# Changing a nanobody's interface with KhpA

The starting design was a 125-residue nanobody (VHH) directed against KhpA, an RNA-binding protein from the Terrabacteria group. It had no well-defined position on the target, so none of its contacts could be trusted. All structures and outcomes here are computed predictions, untested by experiment.

Target sequence: MAEVNYENLVIELIKPLVTHPGDVKATSSTEDDKVLVKVKVNQDDLGRVIGKKGRVASAIRTLAHAVAIRQKQNVDIEFSADEESSN

Starting nanobody: QVQLVESGGGVVQTGDSLMLSCTVSGHTLSDYGVGWFRQTPRKQREFVAAIIWDTGIKIYGNSVKGRFTVSRDNAKNMVYLRMNSLKPEDTAVYFCAVWNLDNLLGLLSSSYKYWGQGTQVTVSS

Predicted complex (target, then binder):
Amino acid sequence: MAEVNYENLVIELIKPLVTHPGDVKATSSTEDDKVLVKVKVNQDDLGRVIGKKGRVASAIRTLAHAVAIRQKQNVDIEFSADEESSN
Amino acid sequence: QVQLVESGGGVVQTGDSLMLSCTVSGHTLSDYGVGWFRQTPRKQREFVAAIIWDTGIKIYGNSVKGRFTVSRDNAKNMVYLRMNSLKPEDTAVYFCAVWNLDNLLGLLSSSYKYWGQGTQVTVSS
């Protein structure tokens, strides 16, 4: 059974959407079957990652959740933006 | 029309925790986010944290990462900001604000249509 790297999944979904792909970072933690993925993007890219009506962020979460269901896990995603690195 | 009322501010000591509340009046927050900003007399309003109403997805500014938590209560139309490990530099007037998610050009204060009156948080050293 292939292991799922939720950090890499989320990073690879986001990198094509942003203008600062080198600033896209993710960490995850797992307790029991609950996975929390913390995503950091450049502040200039946060709007692209959220999208109109929040639809991009919702889509990213939905895809991660669909993968997590196959692994019998729950996943949630948080976003942060580094205001000090905006250009 | 949307109205916002902040509460929970006060004077605390360095290292303390405090929870701010924002009561949002209106029939629907669909397509909206609720954000927290803070302002001191010498600086522009700084983004603190936000939550997308429909999904609960949370967004944080870098200066408060790991110390503050935003959350919501759908039944009460309330948004909360839990502030832990408070520092003197967290001293500010804290505002909650609503933005239409169609206007997500960063987290600039100009993207927010409705604002509360603010609540003062003062952190003593």
């Amino acid at each position: 059974m292939a292991e799922v790297n939720y950090e890499n999944l989320v990073i690879e979904l986001i990198k094509p959407l942003v203008t600062h792909p080198g600033d896209v970072k993710a960490t995850s933690s797992t307790e029991d079957d609950k996975v929390l993925v913390k995503v950091k993007v450049n502040q200039d890219d946060l709007g692209r990652v959220i999208g109109k009506k929040g639809r991009v962020a919702s889509a990213i979460r939905t895809l991660a959740h669909a993968v997590a269901i196959r692994q019998k896990q729950n996943v949630d995603i948080e976003f942060s933006a580094d205001e000090e690195s905006s250009n | 029309q949307v109205q916002l009322v902040e509460s929970g501010g006060g004077v605390v000591q360095t290292g303390d925790s405090l929870m701010l509340s924002c009561t949002v009046s209106g029939h629907t927050l669909s397509d909206y986010g609720v954000g927290w900003f803070r302002q001191t007399p010498r600086k522009q309003r700084e983004f603190v944290a936000a939550i997308i109403w429909d999904t609960g997805i949370k967004i944080y500014g870098n200066s408060v990462k790991g110390r503050f938590t935003v959350s919501r209560d759908n039944a009460k139309n309330m948004v909360y900001l839990r502030m832990n490990s408070l520092k003197p530099e967290d001293t500010a007037v804290y505002f909650c604000a609503v933005w239409n998610l169609d206007n997500l050009l960063g987290l600039l204060s100009s993207s927010y249509k409705y604002w509360g009156q603010g609540t003062q948080v003062t952190v003593s050293s």

Residues are numbered sequentially along each chain, not by an antibody scheme. Changes always refer to the binder, and each mutant was made from, and compared with, the best design so far, called the current lead.

## D31N

The first mutant replaced Asp31 in CDR1, which had no reliable contacts, with its neutral amide counterpart. As I read the prediction, D31N was a loss for binding. The binder still had no settled pose, so contacts cannot explain the result. The starting design remained the current lead.

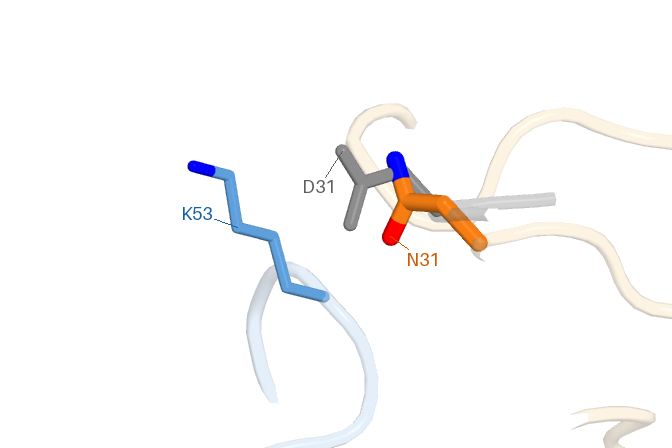
Close-up of D31N, with the old side chain in gray, the new one in orange and the target's Lys53 in blue. In every panel, a dashed line is a polar contact in that particular model; the text follows the consensus of the predictions, so the two can differ.

## D31H

The same aspartate became histidine. The D31H variant showed essentially unchanged predicted binding and was not kept. Its placement was also uncertain. Both asparagine and histidine remove the negative charge, so charge alone does not account for their different outcomes.

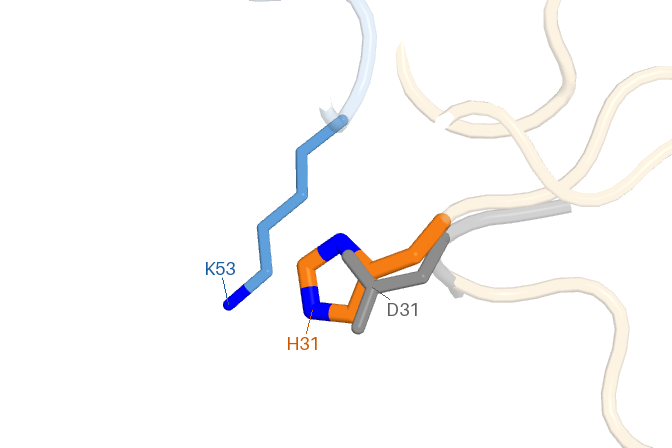
Close-up of D31H with the target's Lys53.

## D102Y

Asp102 in CDR3, also without a known partner, was exchanged for a large aromatic residue. The D102Y variant had poorer predicted binding and was dropped. Losing the acid may have mattered, but no trustworthy pose emerged to show why.

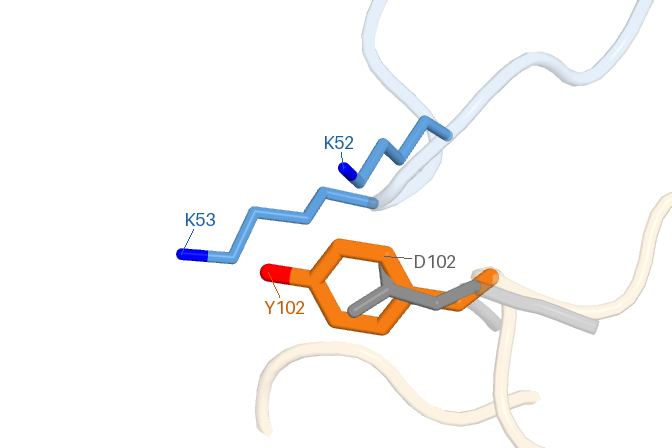
Close-up of D102Y with the target's Lys52 and Lys53.

## G106F

Gly106 in CDR3 had no side chain and no established contact. With G106F, the binder was expected to bind far more tightly, and this mutant became the current lead.

The complex now had a defined pose, with Phe106 resting against Leu46, Gly47 and Ile50 of a target helix. A glycine on a helix leaves a shallow hollow between its bulkier neighbors. The ring probably covered this nonpolar patch and anchored the loop.

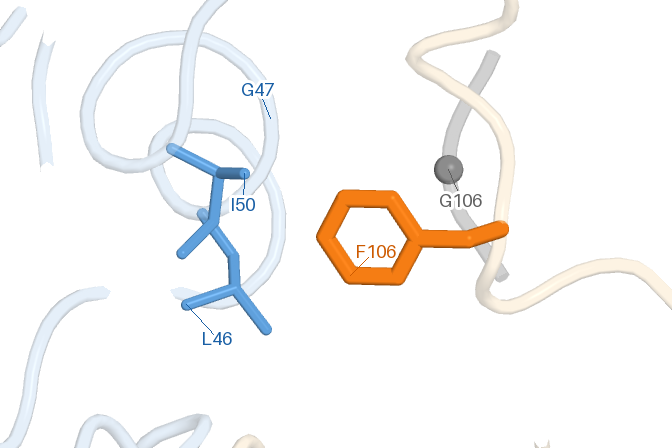
Close-up of G106F with the target's Leu46, Gly47 and Ile50, the old binder laid onto the new pose.

## F106W

Phe106, lying on the target's Leu46, Gly47 and Ile50, was enlarged to tryptophan. The binder bearing F106W fell far short of the current lead in predicted binding. The pose became uncertain again, suggesting that the wider indole did not fit the patch. Phenylalanine stayed.

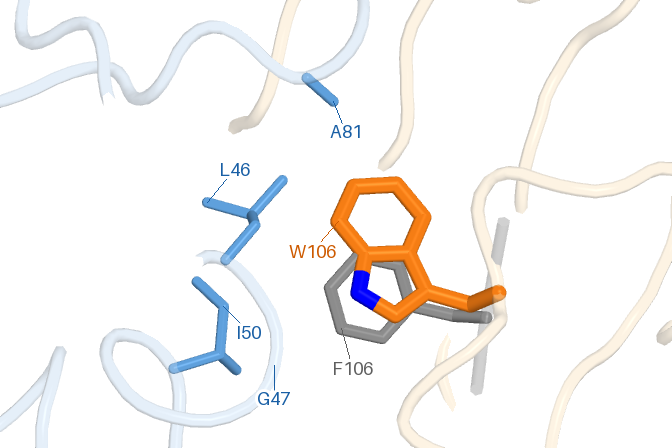
Close-up of F106W with the target's Leu46, Gly47, Ile50 and Ala81.

## K58R

Lys58 in CDR2 made a backbone-to-backbone hydrogen bond with Phe79, on a target strand. By my reading, K58R was a predicted gain for binding, and it was carried forward.

Arg58 preserved that bond and added salt bridges to the target's Asp76 and Glu78. Both lysine and arginine are positive, so the advantage was probably geometric: arginine reaches farther, and its broad guanidinium group can engage neighboring carboxylates together.

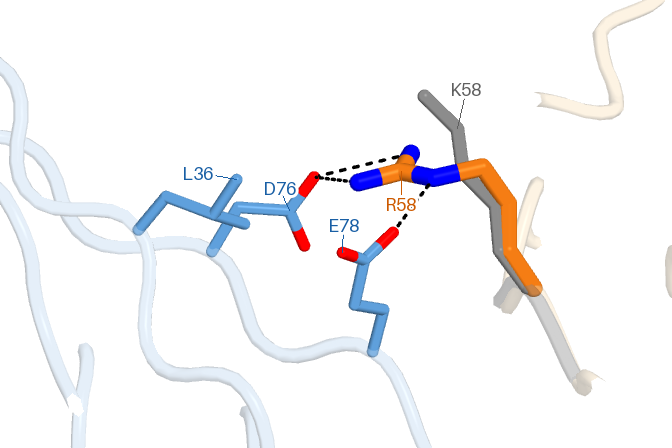
Close-up of K58R with the target's Leu36, Asp76 and Glu78.

## I52N and L104Q

This mutant made two nonpolar residues polar. Ile52 in CDR2 only grazed the target's Ile50 and Gly54, while Leu104 in CDR3 lay against the target's Gly47, Gly51 and Lys52. The double variant showed greatly reduced predicted binding and was discarded.

Asn52 brushed the target's Lys53 and Gly54, and Gln104 kept the leucine's neighbors. Burying an amide without hydrogen-bond partners is costly, which is one plausible explanation, but the loss cannot be assigned to either change.

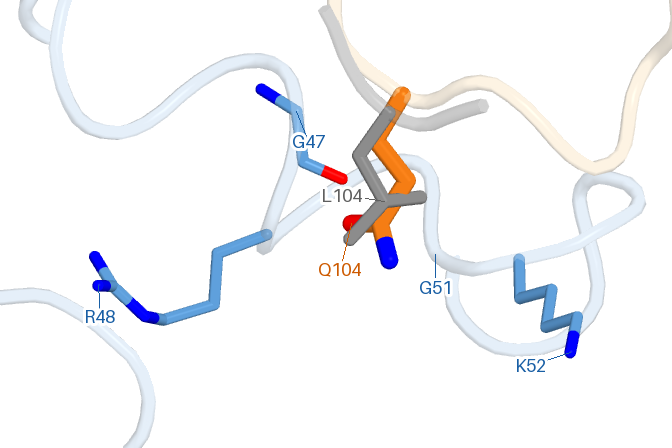
Close-up of L104Q with the target's Gly47, Arg48, Gly51 and Lys52.

## D102L

In the current lead, Asp102 formed a salt bridge with Lys53 in a target loop. The D102L variant displayed poorer modelled binding, so the aspartate was retained. Leu102 leaned against the target's Lys52 and Lys53, but nonpolar contact apparently could not replace the charge pair. The earlier tyrosine result also fits a preference for an acid here.

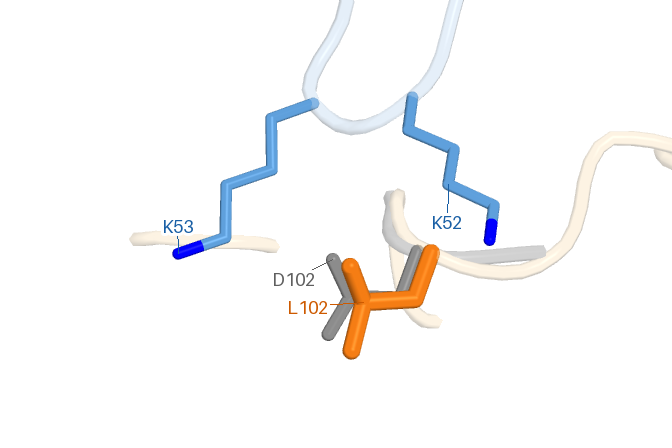
Close-up of D102L with the target's Lys52 and Lys53.

## T55H

Thr55 in CDR2 hydrogen-bonded through its backbone to the target's Arg61. With T55H, the binder was expected to bind less tightly, and the change was not adopted.

His55 kept that bond, touched the target's Gly54 and Ser58, and formed hydrogen bonds to that serine and to the backbone of the target's Lys53. Elsewhere, however, the binder's Ile57 lost contact with the target's Ser58, and its Leu107 with the target's Gln43. The larger side chain may have nudged the binder out of place. Local gains have to be weighed against the whole interface.

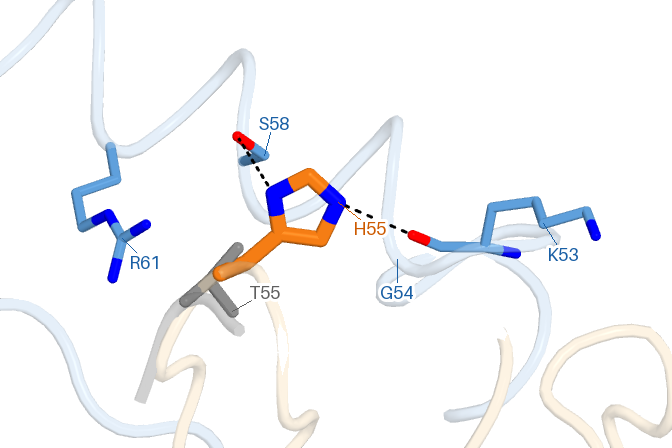
Close-up of T55H with the target's Lys53, Gly54, Ser58 and Arg61.

## I52L and L104I

Here two residues were swapped for their isomers: Ile52, at the fringe of the target's Ile50 and Gly54, and Leu104, against its Gly47, Gly51 and Lys52. The binder bearing I52L and L104I outperformed the current lead in predicted binding, and both changes were carried forward.

Each new residue had the same partners as before, so the contacts do not explain the gain. Altered branching may have refined the fit, though neither change can be credited alone.

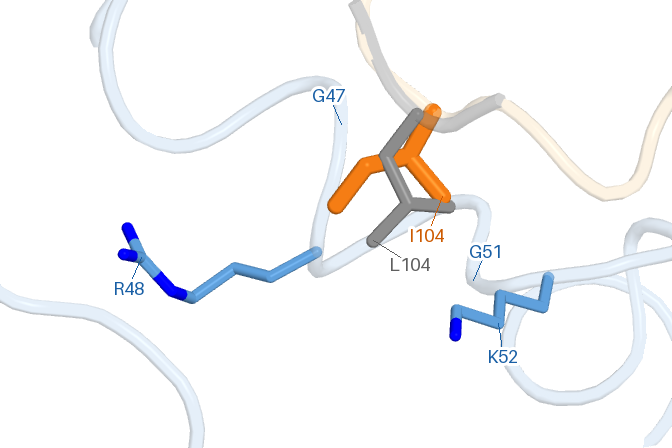
Close-up of L104I with the target's Gly47, Arg48, Gly51 and Lys52.

## I59V and F106Y

Ile59 in CDR2 shared the target's Leu46 and Ile50 with Phe106, which also covered the target's Gly47. This mutant shortened the isoleucine and added a hydroxyl to the ring. As I see it, the pair was a large predicted loss for binding, and neither change was kept.

Val59 retained its partners. Tyr106 hydrogen-bonded to the backbone of the target's Gly51 but no longer touched Leu46. The binder's Arg58 gained packing against the target's Glu78, while its Ile57 and Asn62 lost contact with the target's Arg61 and Ala81, respectively. The nonpolar center of the interface may have loosened, through either change or both.

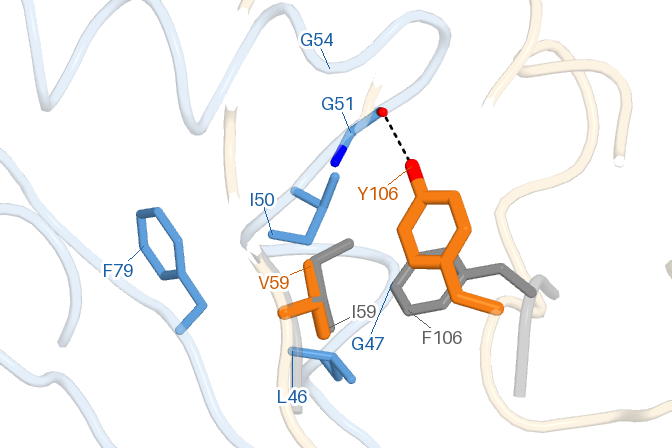
Close-up of F106Y and I59V with the target's Leu46, Gly47, Ile50, Gly51, Gly54 and Phe79.

## T55S

Thr55, whose backbone bonded to the target's Arg61, lost its methyl group. The T55S variant showed about the same predicted binding, and threonine stayed. Ser55 made the same bond, as had histidine. The position seemed to need a side chain small enough to leave its surroundings undisturbed.

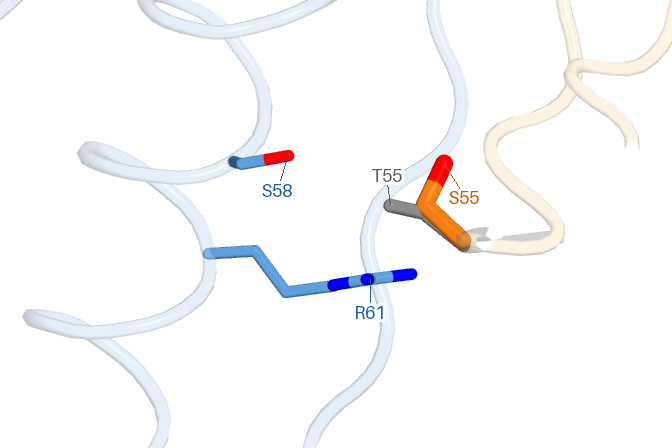
Close-up of T55S with the target's Ser58 and Arg61.

## L101H

Leu101 in CDR3 lay against the target's Lys53 and shared a backbone-to-backbone hydrogen bond with it. The L101H variant was essentially unchanged in modelled binding and was not adopted.

His101 preserved both interactions. The binder's Ile57, Arg58 and Asp102 gained packing against the target's Gly54, Glu78 and Lys53, respectively. Meanwhile, the binder's Asp31 lost its salt bridge to Lys53, and Ile57 lost contact with the target's Arg61. These shifts may have roughly canceled.

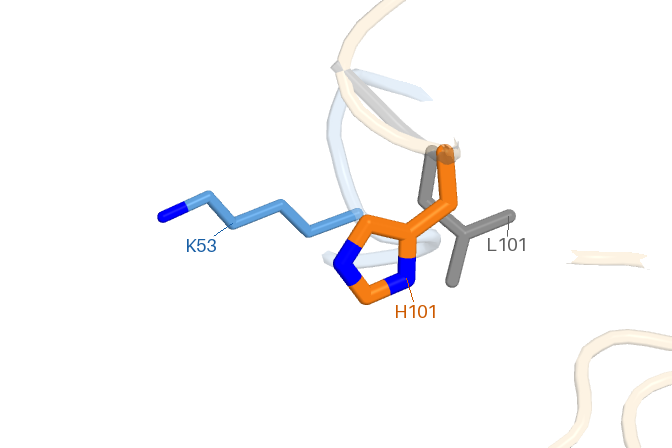
Close-up of L101H with the target's Lys53.

## I104D

Ile104 covered the target's Gly47, Gly51 and Lys52. With I104D, the binder was expected to bind far less tightly, so isoleucine remained.

Asp104 touched only Gly47 and formed no salt bridge, despite the lysines nearby. This site probably rewards nonpolar cover over its glycines, and an unpaired carboxylate is expensive to strip of water. That agrees with the earlier double mutant containing glutamine here.

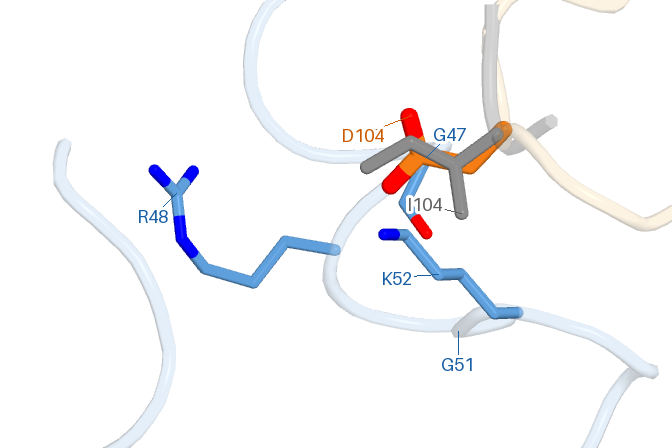
Close-up of I104D with the target's Gly47, Arg48, Gly51 and Lys52.

## T55S and S109A

This mutant combined a change at Thr55, the backbone partner of the target's Arg61, with one at Ser109 in CDR3, which had no persistent target contact. The binder bearing both was predicted to perform like the current lead, which was retained. Ser55 kept the bond and Ala109 found no steady partner. Since T55S alone was neutral, S109A probably mattered little too.

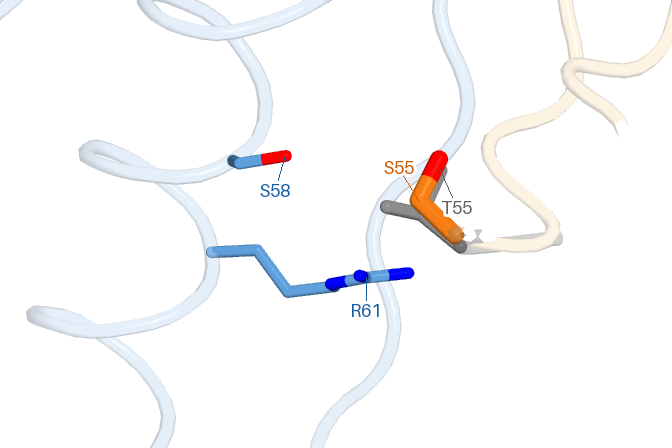
Close-up of T55S with the target's Ser58 and Arg61.

## F106N

Phe106, on the target's Leu46, Gly47 and Ile50, became a small polar residue. In my view, F106N was a large loss for predicted binding, and it was rejected. Asn106 held no lasting contact with the target. It was presumably too short and too polar to cover the patch.

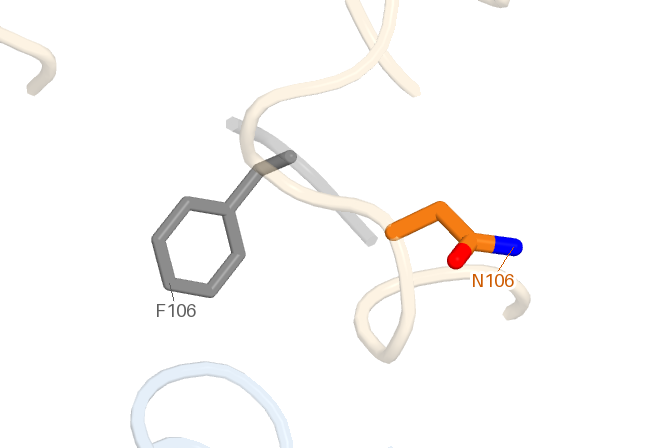
Close-up of F106N, with the old binder laid onto the new pose.

## F106M

The same phenylalanine, with the same partners, was replaced by flexible, nonpolar methionine. The F106M variant showed roughly unchanged predicted binding and did not displace the current lead.

Met106 reached the target's Leu46 and Ile50, though not Gly47. The binder's Asn62 traded packing against the target's Ala81 for a backbone-to-backbone hydrogen bond, and its Leu107 now touched that alanine. Suitable nonpolar bulk, then, seemed more important than an aromatic ring.

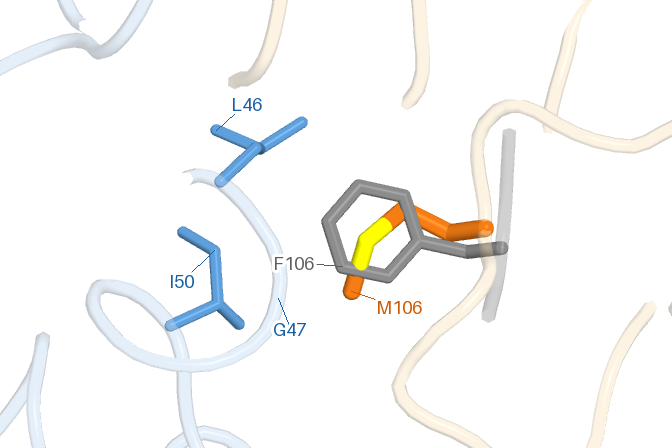
Close-up of F106M with the target's Leu46, Gly47 and Ile50.

## The final design

The best design carried G106F, K58R, I52L and L104I. It was predicted to bind far better than the start, with a confidently modelled interface.

Final nanobody: QVQLVESGGGVVQTGDSLMLSCTVSGHTLSDYGVGWFRQTPRKQREFVAAILWDTGIRIYGNSVKGRFTVSRDNAKNMVYLRMNSLKPEDTAVYFCAVWNLDNILFLLSSSYKYWGQGTQVTVSS

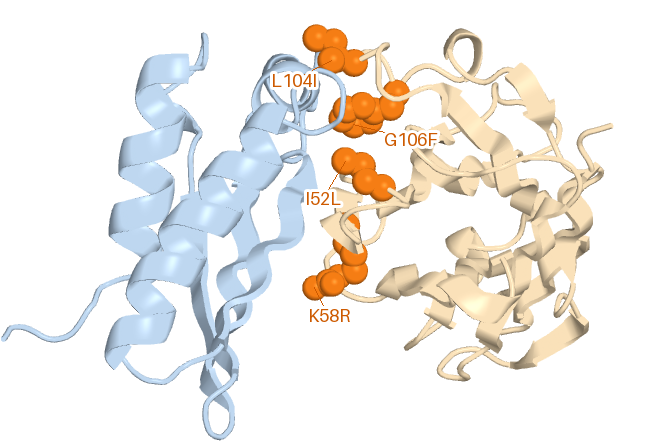
The whole final complex, with the target in pale blue, the binder in pale orange and the side chains that differ from the start as orange spheres.

## What KhpA wants from a binder

The predictions favored, above all, nonpolar cover for the target's Leu46, Gly47, Ile50 and Gly51. Binder position 106 needed phenylalanine or methionine, and position 104 suited isoleucine or leucine. The binder's Ile59 and Leu107 extended this cover, and Leu52 sat at its edge. Nearby, the binder's Ile57 lay against the target's Ala57, Ser58, Arg61 and Phe79, although it was never varied.

Around that center, the predictions favored complementary charges: arginine at binder position 58 for the target's Asp76 and Glu78, and aspartate at 102 for the target's Lys53. The binder's Asp31 also paired with that lysine, with less evidence of being necessary. Backbone hydrogen bonds joined the binder's Arg58 and framework Tyr60 to the target strand at Phe79 and Ala81, and binder positions 55 and 101 to the target's Arg61 and Lys53. Position 55 was best kept small, while 101 and 109 tolerated the substitutions tried.

The predictions argued against glycine, asparagine or tryptophan at binder position 106, an acid at 104, histidine at 55, and exchanging Asp102 for a hydrophobic residue. The pairs I52N with L104Q and I59V with F106Y were also strongly disfavored. Throughout, a snug nonpolar fit appeared to count for more than an extra hydrogen bond.